Substitutions at a nanobody interface with pancreas/duodenum homeobox protein 1

The site on this target posed a problem of mixed chemistry: a binder had to cover hydrophobic side chains on helices and loops while accommodating the acidic and basic residues beside them. The target was a Desulfovibrionales protein annotated as pancreas/duodenum homeobox protein 1, possibly a single domain of it, and the binder was a 123-residue nanobody.

Target sequence: MQAVFTPEVLEQIFPPERSHDFFEALYGDADDAAFDIQMGFAGANGEKVQFQFLLVQRPGKCLACNLTYGLPAVFSRHPVINIRKIVEEVADTLDLPASRLQWKLGQTEPRSHDLHAIPLTITIQPE

Starting binder sequence: EVQLVESGGGVVQPGGSLRLSCAASGFTFKFFNYYWYRQAAGIERELIASIDFTGDTEYVDSVKGRFTISRDNSENTMYLQMNSLRAEDTGLYYCASEVFVALPGRIVPKTYWGQGTLVTVSS

Folding the sequences together gives this model.
């Protein structure tokens, strides 16, 4: 399962507009956000496909000043992030029924001062 | 101030139809999920239909094929079209939405409810 999830495919699944809409819903103005949200591919191993939400600091902003460690709980339920829809689109890309996919968000991982990540693990069930 | 207001309830005969409305104000309507609940006398409030941010819908089995939830983002209004009404559909119908609020140091969910609109199905 190599390069099925190209940057172009991931941008179709989670376009920049989704990040903009999330912050507009939260703050009323997306320009108030300290970072942007992107979807990335982190690899596949057996029945597990590893994705991540990349929280990319905007120039002149402070990512660490924002409560990114609380975001996994928010992302799991937020209508604009809409994990269920992401999983459906991943299933379509794999040519599988969405009922065979389970998902789990990990805790926020600080990768650098300007980049945090939230792991999204999708597990393909047998049959 | 966030506000949800239901309307469209009334008395109808079995087999009849009603359309409920839920008007929202005080937030950006298009970014949220919306829900219809109903409460019969002496029974706990139950979720019967939902419509998400993208327009995808879900229904409980007892209303599938008879009820249709929809949303009009330009009018900031959600609807429930109820067809083939039965006596057991009688009750108070509530709309609801879960809104995420940014507080200092955290983001929290808050559920907003309408006041309810009464639907009575009787011959």
């Amino acid at each position: 399962m190599q390069a099925v999830f190209t940057p172009e495919v991931l941008e179709q699944i989670f376009p920049p507009e989704r990040s903009h809409d999330f912050f507009e819903a939260l703050y009323g103005d997306a320009d108030d956000a300290a970072f942007d949200i992107q979807m990335g591919f982190a690899g596949a191993n057996g029945e597990k496909v590893q994705f991540q939400f990349l929280l990319v600091q905007r120039p002149g902003k402070c990512l660490a000043c924002n409560l990114t460690y609380g975001l996994p709980a928010v992302f799991s339920r937020h209508p604009v992030i809409n994990i269920r829809k992401i999983v459906e689109e991943v299933a379509d890309t794999l040519d599988l029924p969405a009922s065979r996919l389970q998902w789990k968000l990990g805790q926020t991982e600080p990768r650098s001062h300007d980049l945090h990540a939230i792991p999204l693990t999708i597990t393909i069930q047998p049959e | 101030e966030v506000q949800l207001v239901e309307s469209g309830g009334g008395v109808v005969q079995p087999g009849g139809s009603l359309r409920l409305s839920c008007a929202a104000s005080g937030f950006t309507f298009k970014f949220f999920n919306y829900y219809w609940y109903r409460q019969a006398a002496g029974i706990e409030r139950e979720l019967i239909a939902s419509i998400d941010f993208t327009g995808d819908t879900e229904y409980v089995d007892s209303v599938k094929g008879r009820f249709t939830i929809s949303r009009d983002n330009s009018e900031n209004t959600m609807y429930l079209q109820m067809n083939s009404l039965r006596a057991e559909d009688t009750g108070l119908y509530y709309c609801a939405s879960e809104v995420f609020v940014a507080l200092p140091g955290r983001i929290v969910p808050k559920t907003y409810w309408g006041q309810g609109t009464l639907v009575t199905v009787s011959s």

All structures and binding effects came from computation rather than measurement. Residues were numbered sequentially along each chain, not by an antibody scheme. Every substitution was made in the binder, and each mutant was compared with the baseline, the best design up to that point.

Mutant 1. Phe31Tyr altered a CDR1 ring that lay against target Asp21, Glu24, Ala25 and Val80. With this substitution, predicted binding improved, and the mutant became the baseline. Tyr31 kept the packing and added a hydrogen bond to target Asp21, suggesting that its hydroxyl suited the acidic edge of the site.

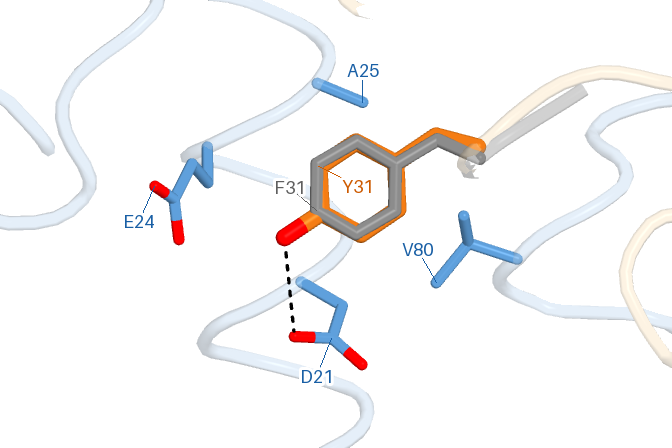
Phe31Tyr, with the old side chain in gray, the new one in orange, and target Asp21, Glu24, Ala25 and Val80 in blue. Here and below, any dashes link polar atoms that lie close in one sampled model; the discussion ignores those that don't recur across predictions.

Mutant 2. Tyr31Asn, Asn33Asp and Thr54Pro replaced that tyrosine, a CDR1 contact with target Pro79, and a CDR2 residue grazing target Asn82 and Lys85. The variant was predicted to reduce affinity sharply and was discarded. No reliable binding pose emerged, perhaps partly because asparagine could not cover the same surface as a ring.

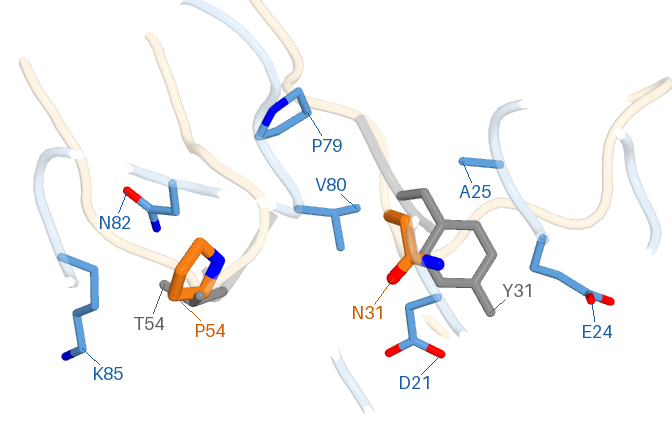
Tyr31Asn and Thr54Pro near target Asp21, Glu24, Asn82 and Lys85.

Mutant 3. Tyr31Trp, Phe53Pro, Ala102Val and Leu103Gly spanned all three CDRs. Tyr31 had bonded to target Asp21, Phe53 had covered target Pro79 and Val80, and Ala102 had met target Leu26 and Tyr27; Leu103 had no stable contact. The computed outcome was a loss, so the baseline stood. Trp31 still packed but lacked the hydrogen bond, Pro53 lost target Val80, and Val102 kept its partners. Either missing interaction could have contributed.

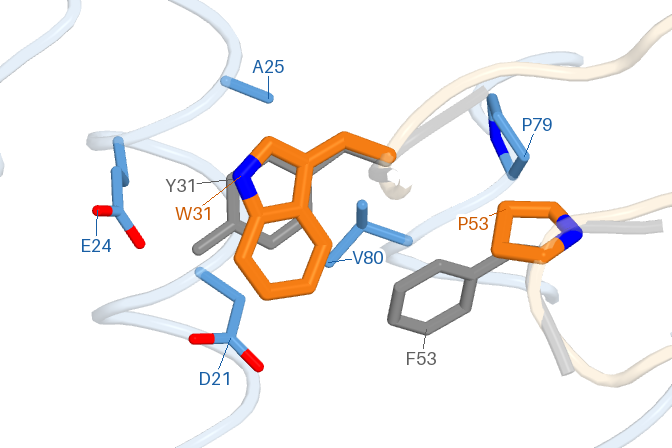
Tyr31Trp and Phe53Pro near target Asp21, Glu24, Pro79 and Val80.

Mutant 4. Thr28Val and Phe32Tyr changed two CDR1 residues, the first brushing target Glu24 and the second target Ala25, His78 and Pro79. Modelled binding improved, and both were kept. Val28 remained peripheral, whereas Tyr32 rested on target Ala25 and hydrogen-bonded to its backbone. Binder Pro109 also settled against target Arg77. The new bond was a plausible cause, although neither substitution was tested alone.

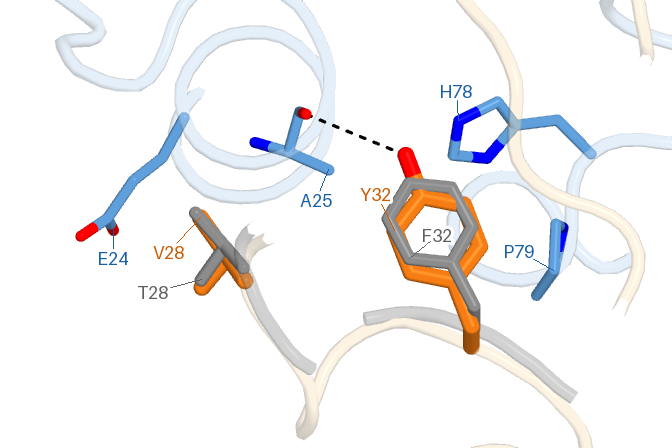
Phe32Tyr and Thr28Val near target Glu24, Ala25, His78 and Pro79.

Mutant 5. Tyr31Val and Asn33Asp accompanied Val101Ile and Gly105Thr in CDR3. Tyr31 by then bonded to target Asp21 and Glu24, Asn33 met target Pro79, and the CDR3 pair grazed target Leu26 and Leu67, respectively. The variant was computed to be strongly affinity-reducing and was dropped. It had no dependable pose and, like mutant 2, combined removal of the ring at 31 with a possibly unfavorable charge beside target Pro79.

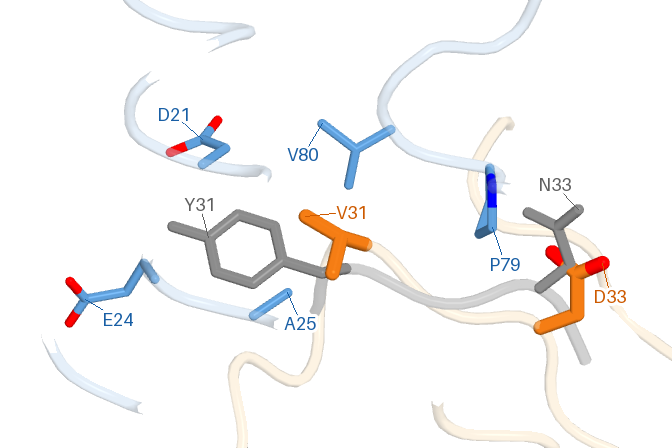
Tyr31Val and Asn33Asp near target Asp21, Glu24 and Pro79.

Mutant 6. Asn33Phe, Arg106Leu and Pro109Asp replaced residues that touched target Pro79, Leu67 (faintly) and Arg77, respectively. The predicted outcome was a large loss, leaving the baseline unchanged. Phe33 and Leu106 kept the same partners, and Asp109 formed a salt bridge with target Arg77. These contacts did not explain the loss.

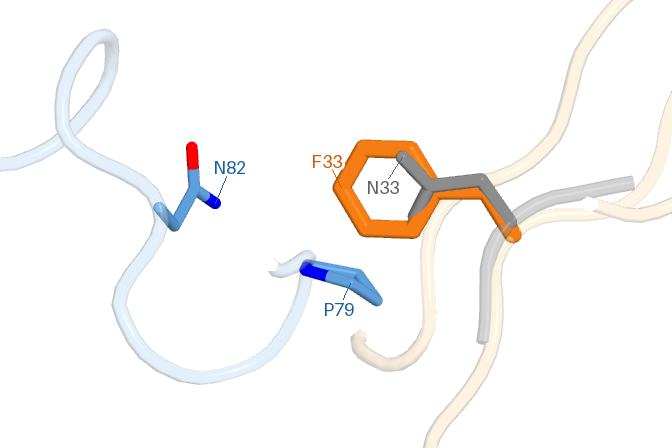
Asn33Phe near target Pro79 and Asn82.

Mutant 7. Tyr31Trp, Tyr32Asn, Thr54Val and Phe100Arg replaced both hydrogen-bonding tyrosines, a marginal contact with target Asn82, and the CDR3 ring covering target Val74, Arg77, His78 and Pro79. Expected binding weakened greatly, and none was kept. The binder could not be placed reliably. Lost hydrogen bonds or a positive charge near target Arg77 may have contributed.

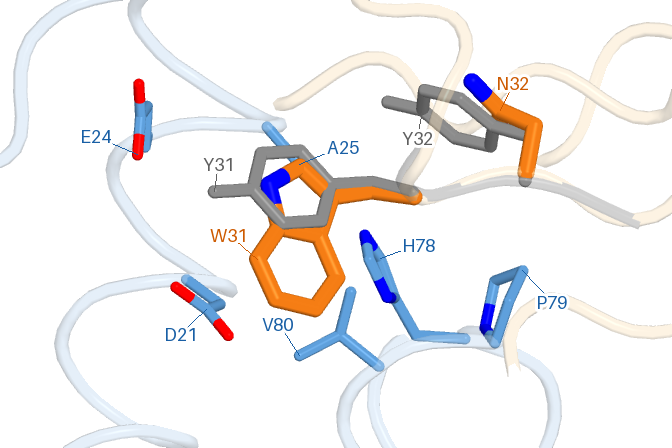
Tyr31Trp and Tyr32Asn, laid onto the earlier design's pose, near target Asp21, Glu24, Ala25 and Pro79.

Mutant 8. Val101Gln and Pro104Gly altered CDR3, where Val101 skimmed target Leu26 and Pro104 made no lasting contact. The variant was predicted to enhance affinity and became the baseline. Neither position gained a contact, and binder Pro109 lost its packing against target Arg77, so the contacts left the gain unexplained.

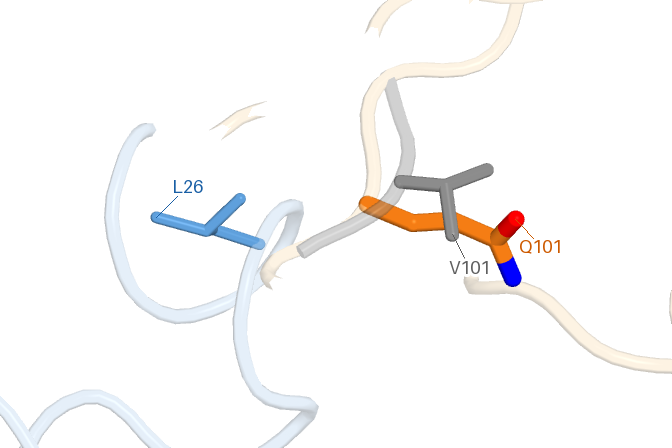
Val101Gln near target Leu26.

Mutant 9. Phe100His and Ala102Gly changed the ring over target Val74, Arg77, His78 and Pro79 and the methyl group against target Tyr27. The modelled outcome was a loss, and the pair was dropped. His100 no longer reached target Pro79, and Gly102 only brushed target Leu26 and Tyr27, although binder Tyr32 gained target His78. Reduced hydrophobic packing was a likely reason.

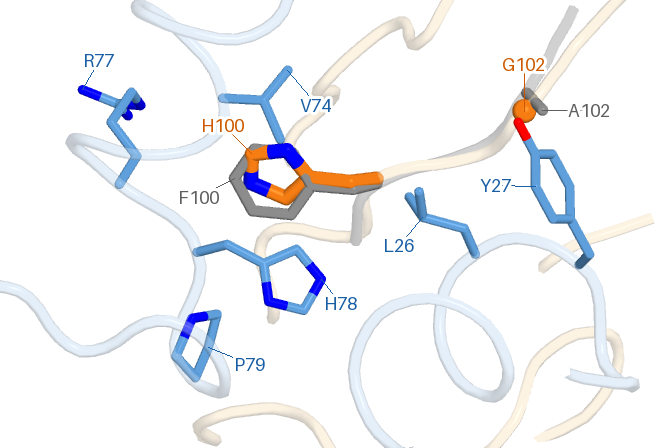
Phe100His and Ala102Gly near target Leu26, Tyr27, Val74 and Pro79.

Mutant 10. Val28Glu, Tyr31Pro, Tyr32Phe and Phe100Tyr changed a valine by then resting on target Ala25, both bonding tyrosines, and the ring beside target Val74. With these substitutions, predicted binding weakened severely, and the baseline stood. No trustworthy pose was found. Both CDR1 hydroxyls were gone, and Glu28 may have been repelled by the target's acidic edge.

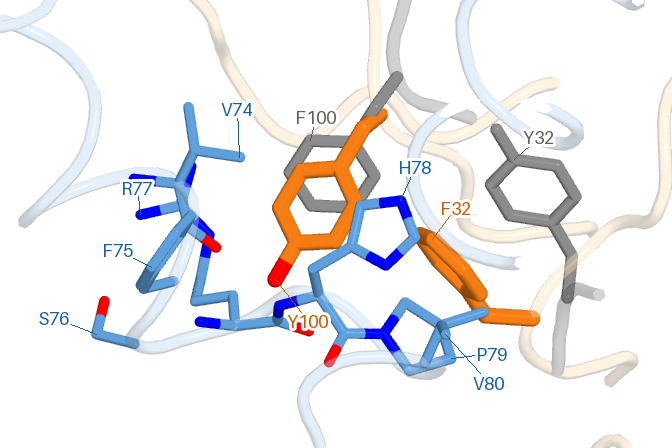
Phe100Tyr and Tyr32Phe, laid onto the earlier design's pose, near target Val74, Arg77, His78 and Pro79.

Mutant 11. Tyr31Phe, Phe100Val, Ala102Leu and Gly105Ala altered residues facing the target's acidic pair, Val74 patch, Tyr27 and, loosely, Leu67. The variant was computed to reduce affinity greatly and was discarded. Its pose was uncertain. Reversing the first substitution probably cost something, but the starting design had docked with Phe31, which implicated the CDR3 changes too.

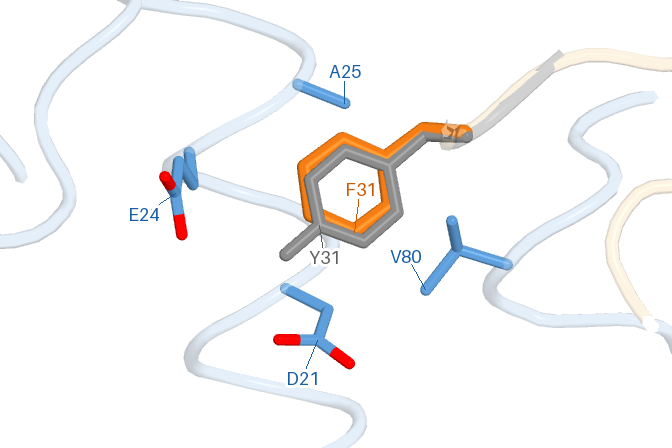
Tyr31Phe near target Asp21, Glu24, Ala25 and Val80.

Mutant 12. Tyr32Val and Asn33Met replaced neighbors that both lay against target Pro79, with Tyr32 also bonded to target Ala25. The predicted outcome was a large loss, and neither was kept. No reliable pose remained. Valine could not supply the side-chain hydrogen bond, though its effect was inseparable from that of methionine.

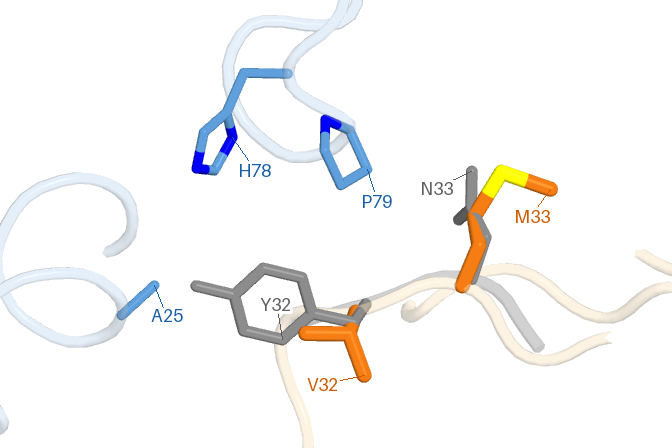
Tyr32Val and Asn33Met near target Ala25, His78 and Pro79.

Mutant 13. Thr54Gly and Thr57Ile in CDR2 joined Ala102Pro and Val108Ile in CDR3. Only Ala102 had a steady partner, target Tyr27. Modelled binding improved, and all four entered the baseline. Pro102 met both target Leu26 and Tyr27, while the others stayed out of contact. Proline may have added nonpolar packing or stiffened the loop, but its share was not isolated.

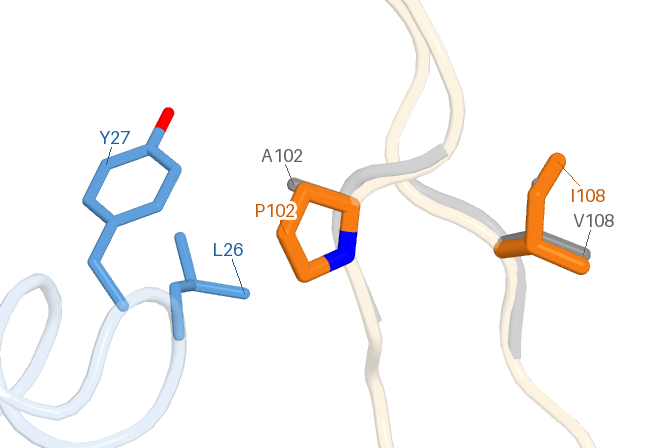
Ala102Pro and Val108Ile near target Leu26 and Tyr27.

Mutant 14. Asn33Leu and Glu98Ser replaced the amide against target Pro79 and the CDR3 carboxylate paired with target Arg77. The variant was predicted to be strongly affinity-reducing and was dropped. Its placement was unresolved. Serine could not maintain the salt bridge, and leucine may have fitted position 33 poorly.

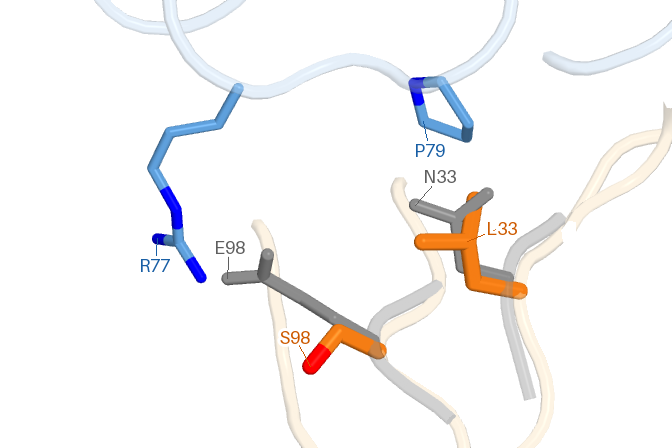
Asn33Leu and Glu98Ser near target Arg77 and Pro79.

Mutant 15. Phe53Ser, Glu98Trp, Pro102Ile and Ile107Thr changed that same carboxylate and three residues that together covered target Leu26, Tyr27, Val74, Pro79 and Val80. The computed outcome was a large loss, so the baseline held. No credible pose emerged, plausibly because the charge pair vanished while two hydrophobic side chains became polar.

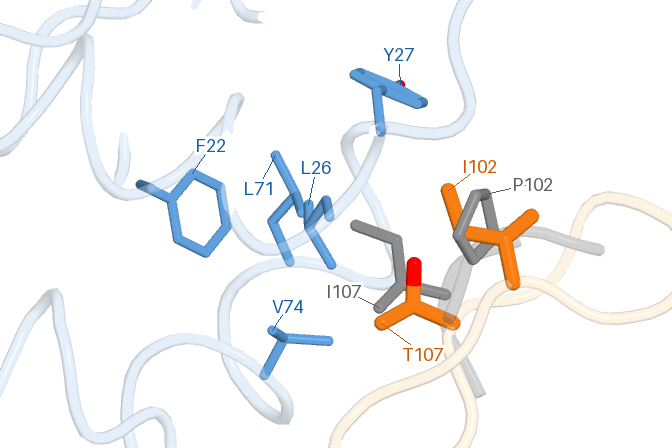
Ile107Thr and Pro102Ile near target Phe22, Leu26, Tyr27, Leu71 and Val74.

Mutant 16. Tyr31Asn and Phe53Asp replaced two rings that shared target Val80, the first also bonding to target Asp21 and Glu24. Predicted binding weakened greatly, and both were discarded. The model settled on no dependable pose. Short polar side chains probably could not substitute for aromatic packing here.

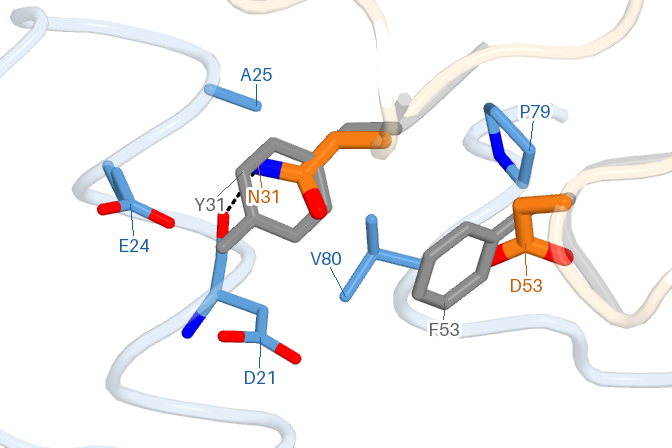
Tyr31Asn and Phe53Asp near target Asp21, Glu24, Pro79 and Val80.

Mutant 17. Tyr34Met, Glu58Lys and Leu103Ile changed one residue in each CDR, none in steady contact with the target. The variant was predicted to be roughly affinity-neutral and was not adopted. The new side chains also lacked contacts, which probably explained the tolerance. Elsewhere, binder Val28 gained target Ala25 and binder Tyr32 lost target Pro79.

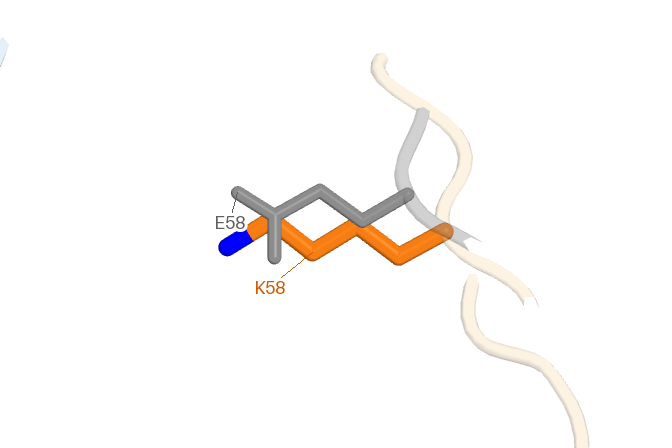
Glu58Lys, with no target residue close enough to be drawn.

Mutant 18. Leu103Ile, Pro109Gly and Thr111Ile altered three CDR3 residues, of which only Pro109 grazed the target, at Arg77. The computed outcome was a gain, and all three were kept. None of the new residues touched the target consistently, so the contacts offered no explanation; an effect on loop shape was possible.

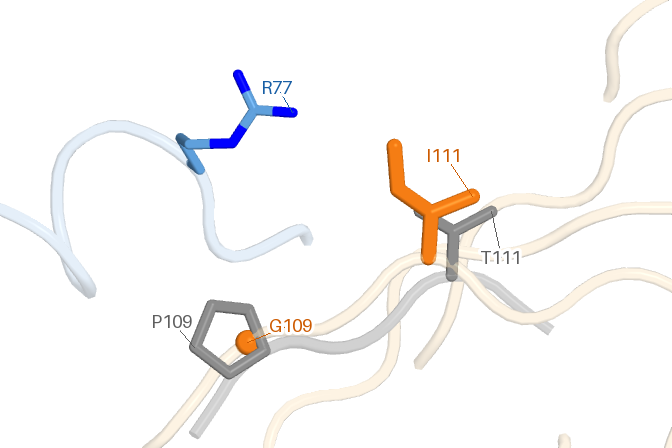
Pro109Gly and Thr111Ile with target Arg77.

Mutant 18 was the best design overall, with a confidently modelled interface and far better predicted binding than the start. It carried Thr28Val, Phe31Tyr, Phe32Tyr, Thr54Gly, Thr57Ile, Val101Gln, Ala102Pro, Leu103Ile, Pro104Gly, Val108Ile, Pro109Gly and Thr111Ile.

Final binder sequence: EVQLVESGGGVVQPGGSLRLSCAASGFVFKYYNYYWYRQAAGIERELIASIDFGGDIEYVDSVKGRFTISRDNSENTMYLQMNSLRAEDTGLYYCASEVFQPIGGRIIGKIYWGQGTLVTVSS

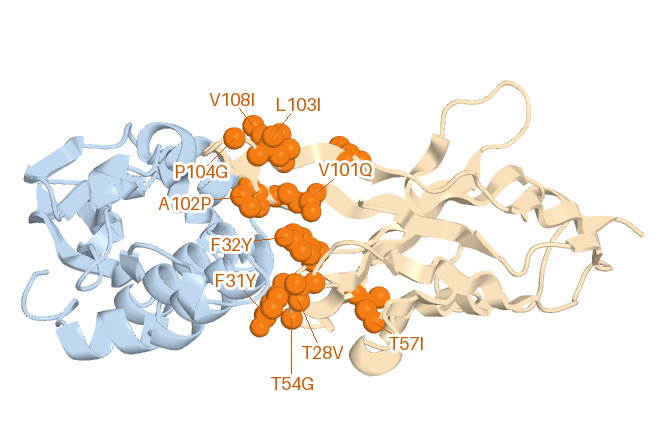
The final complex, with the target pale blue, the binder pale orange, and side chains that differ from the start as orange spheres.

The predictions favored tyrosines at binder positions 31 and 32, combining ring packing with hydrogen bonds to target Asp21, Glu24 and the Ala25 backbone. Only Phe31Tyr was tested alone. They also favored hydrophobic cover from Phe53 on target Pro79 and Val80, Phe100 on target Val74 and Arg77 through Pro79, Pro102 on target Tyr27, and Ile107 on target Leu26 and Val74. In the final model, binder Glu98 and Asp52 formed salt bridges with target Arg77 and Arg84, respectively, and binder Arg106 lay against target Leu67.

The predictions disfavored combinations that replaced these aromatic residues or Glu98, and every mutant that changed Asn33 fared much worse, although always with other substitutions present. They favored preserving this core and varying the loop positions around it that made little direct contact.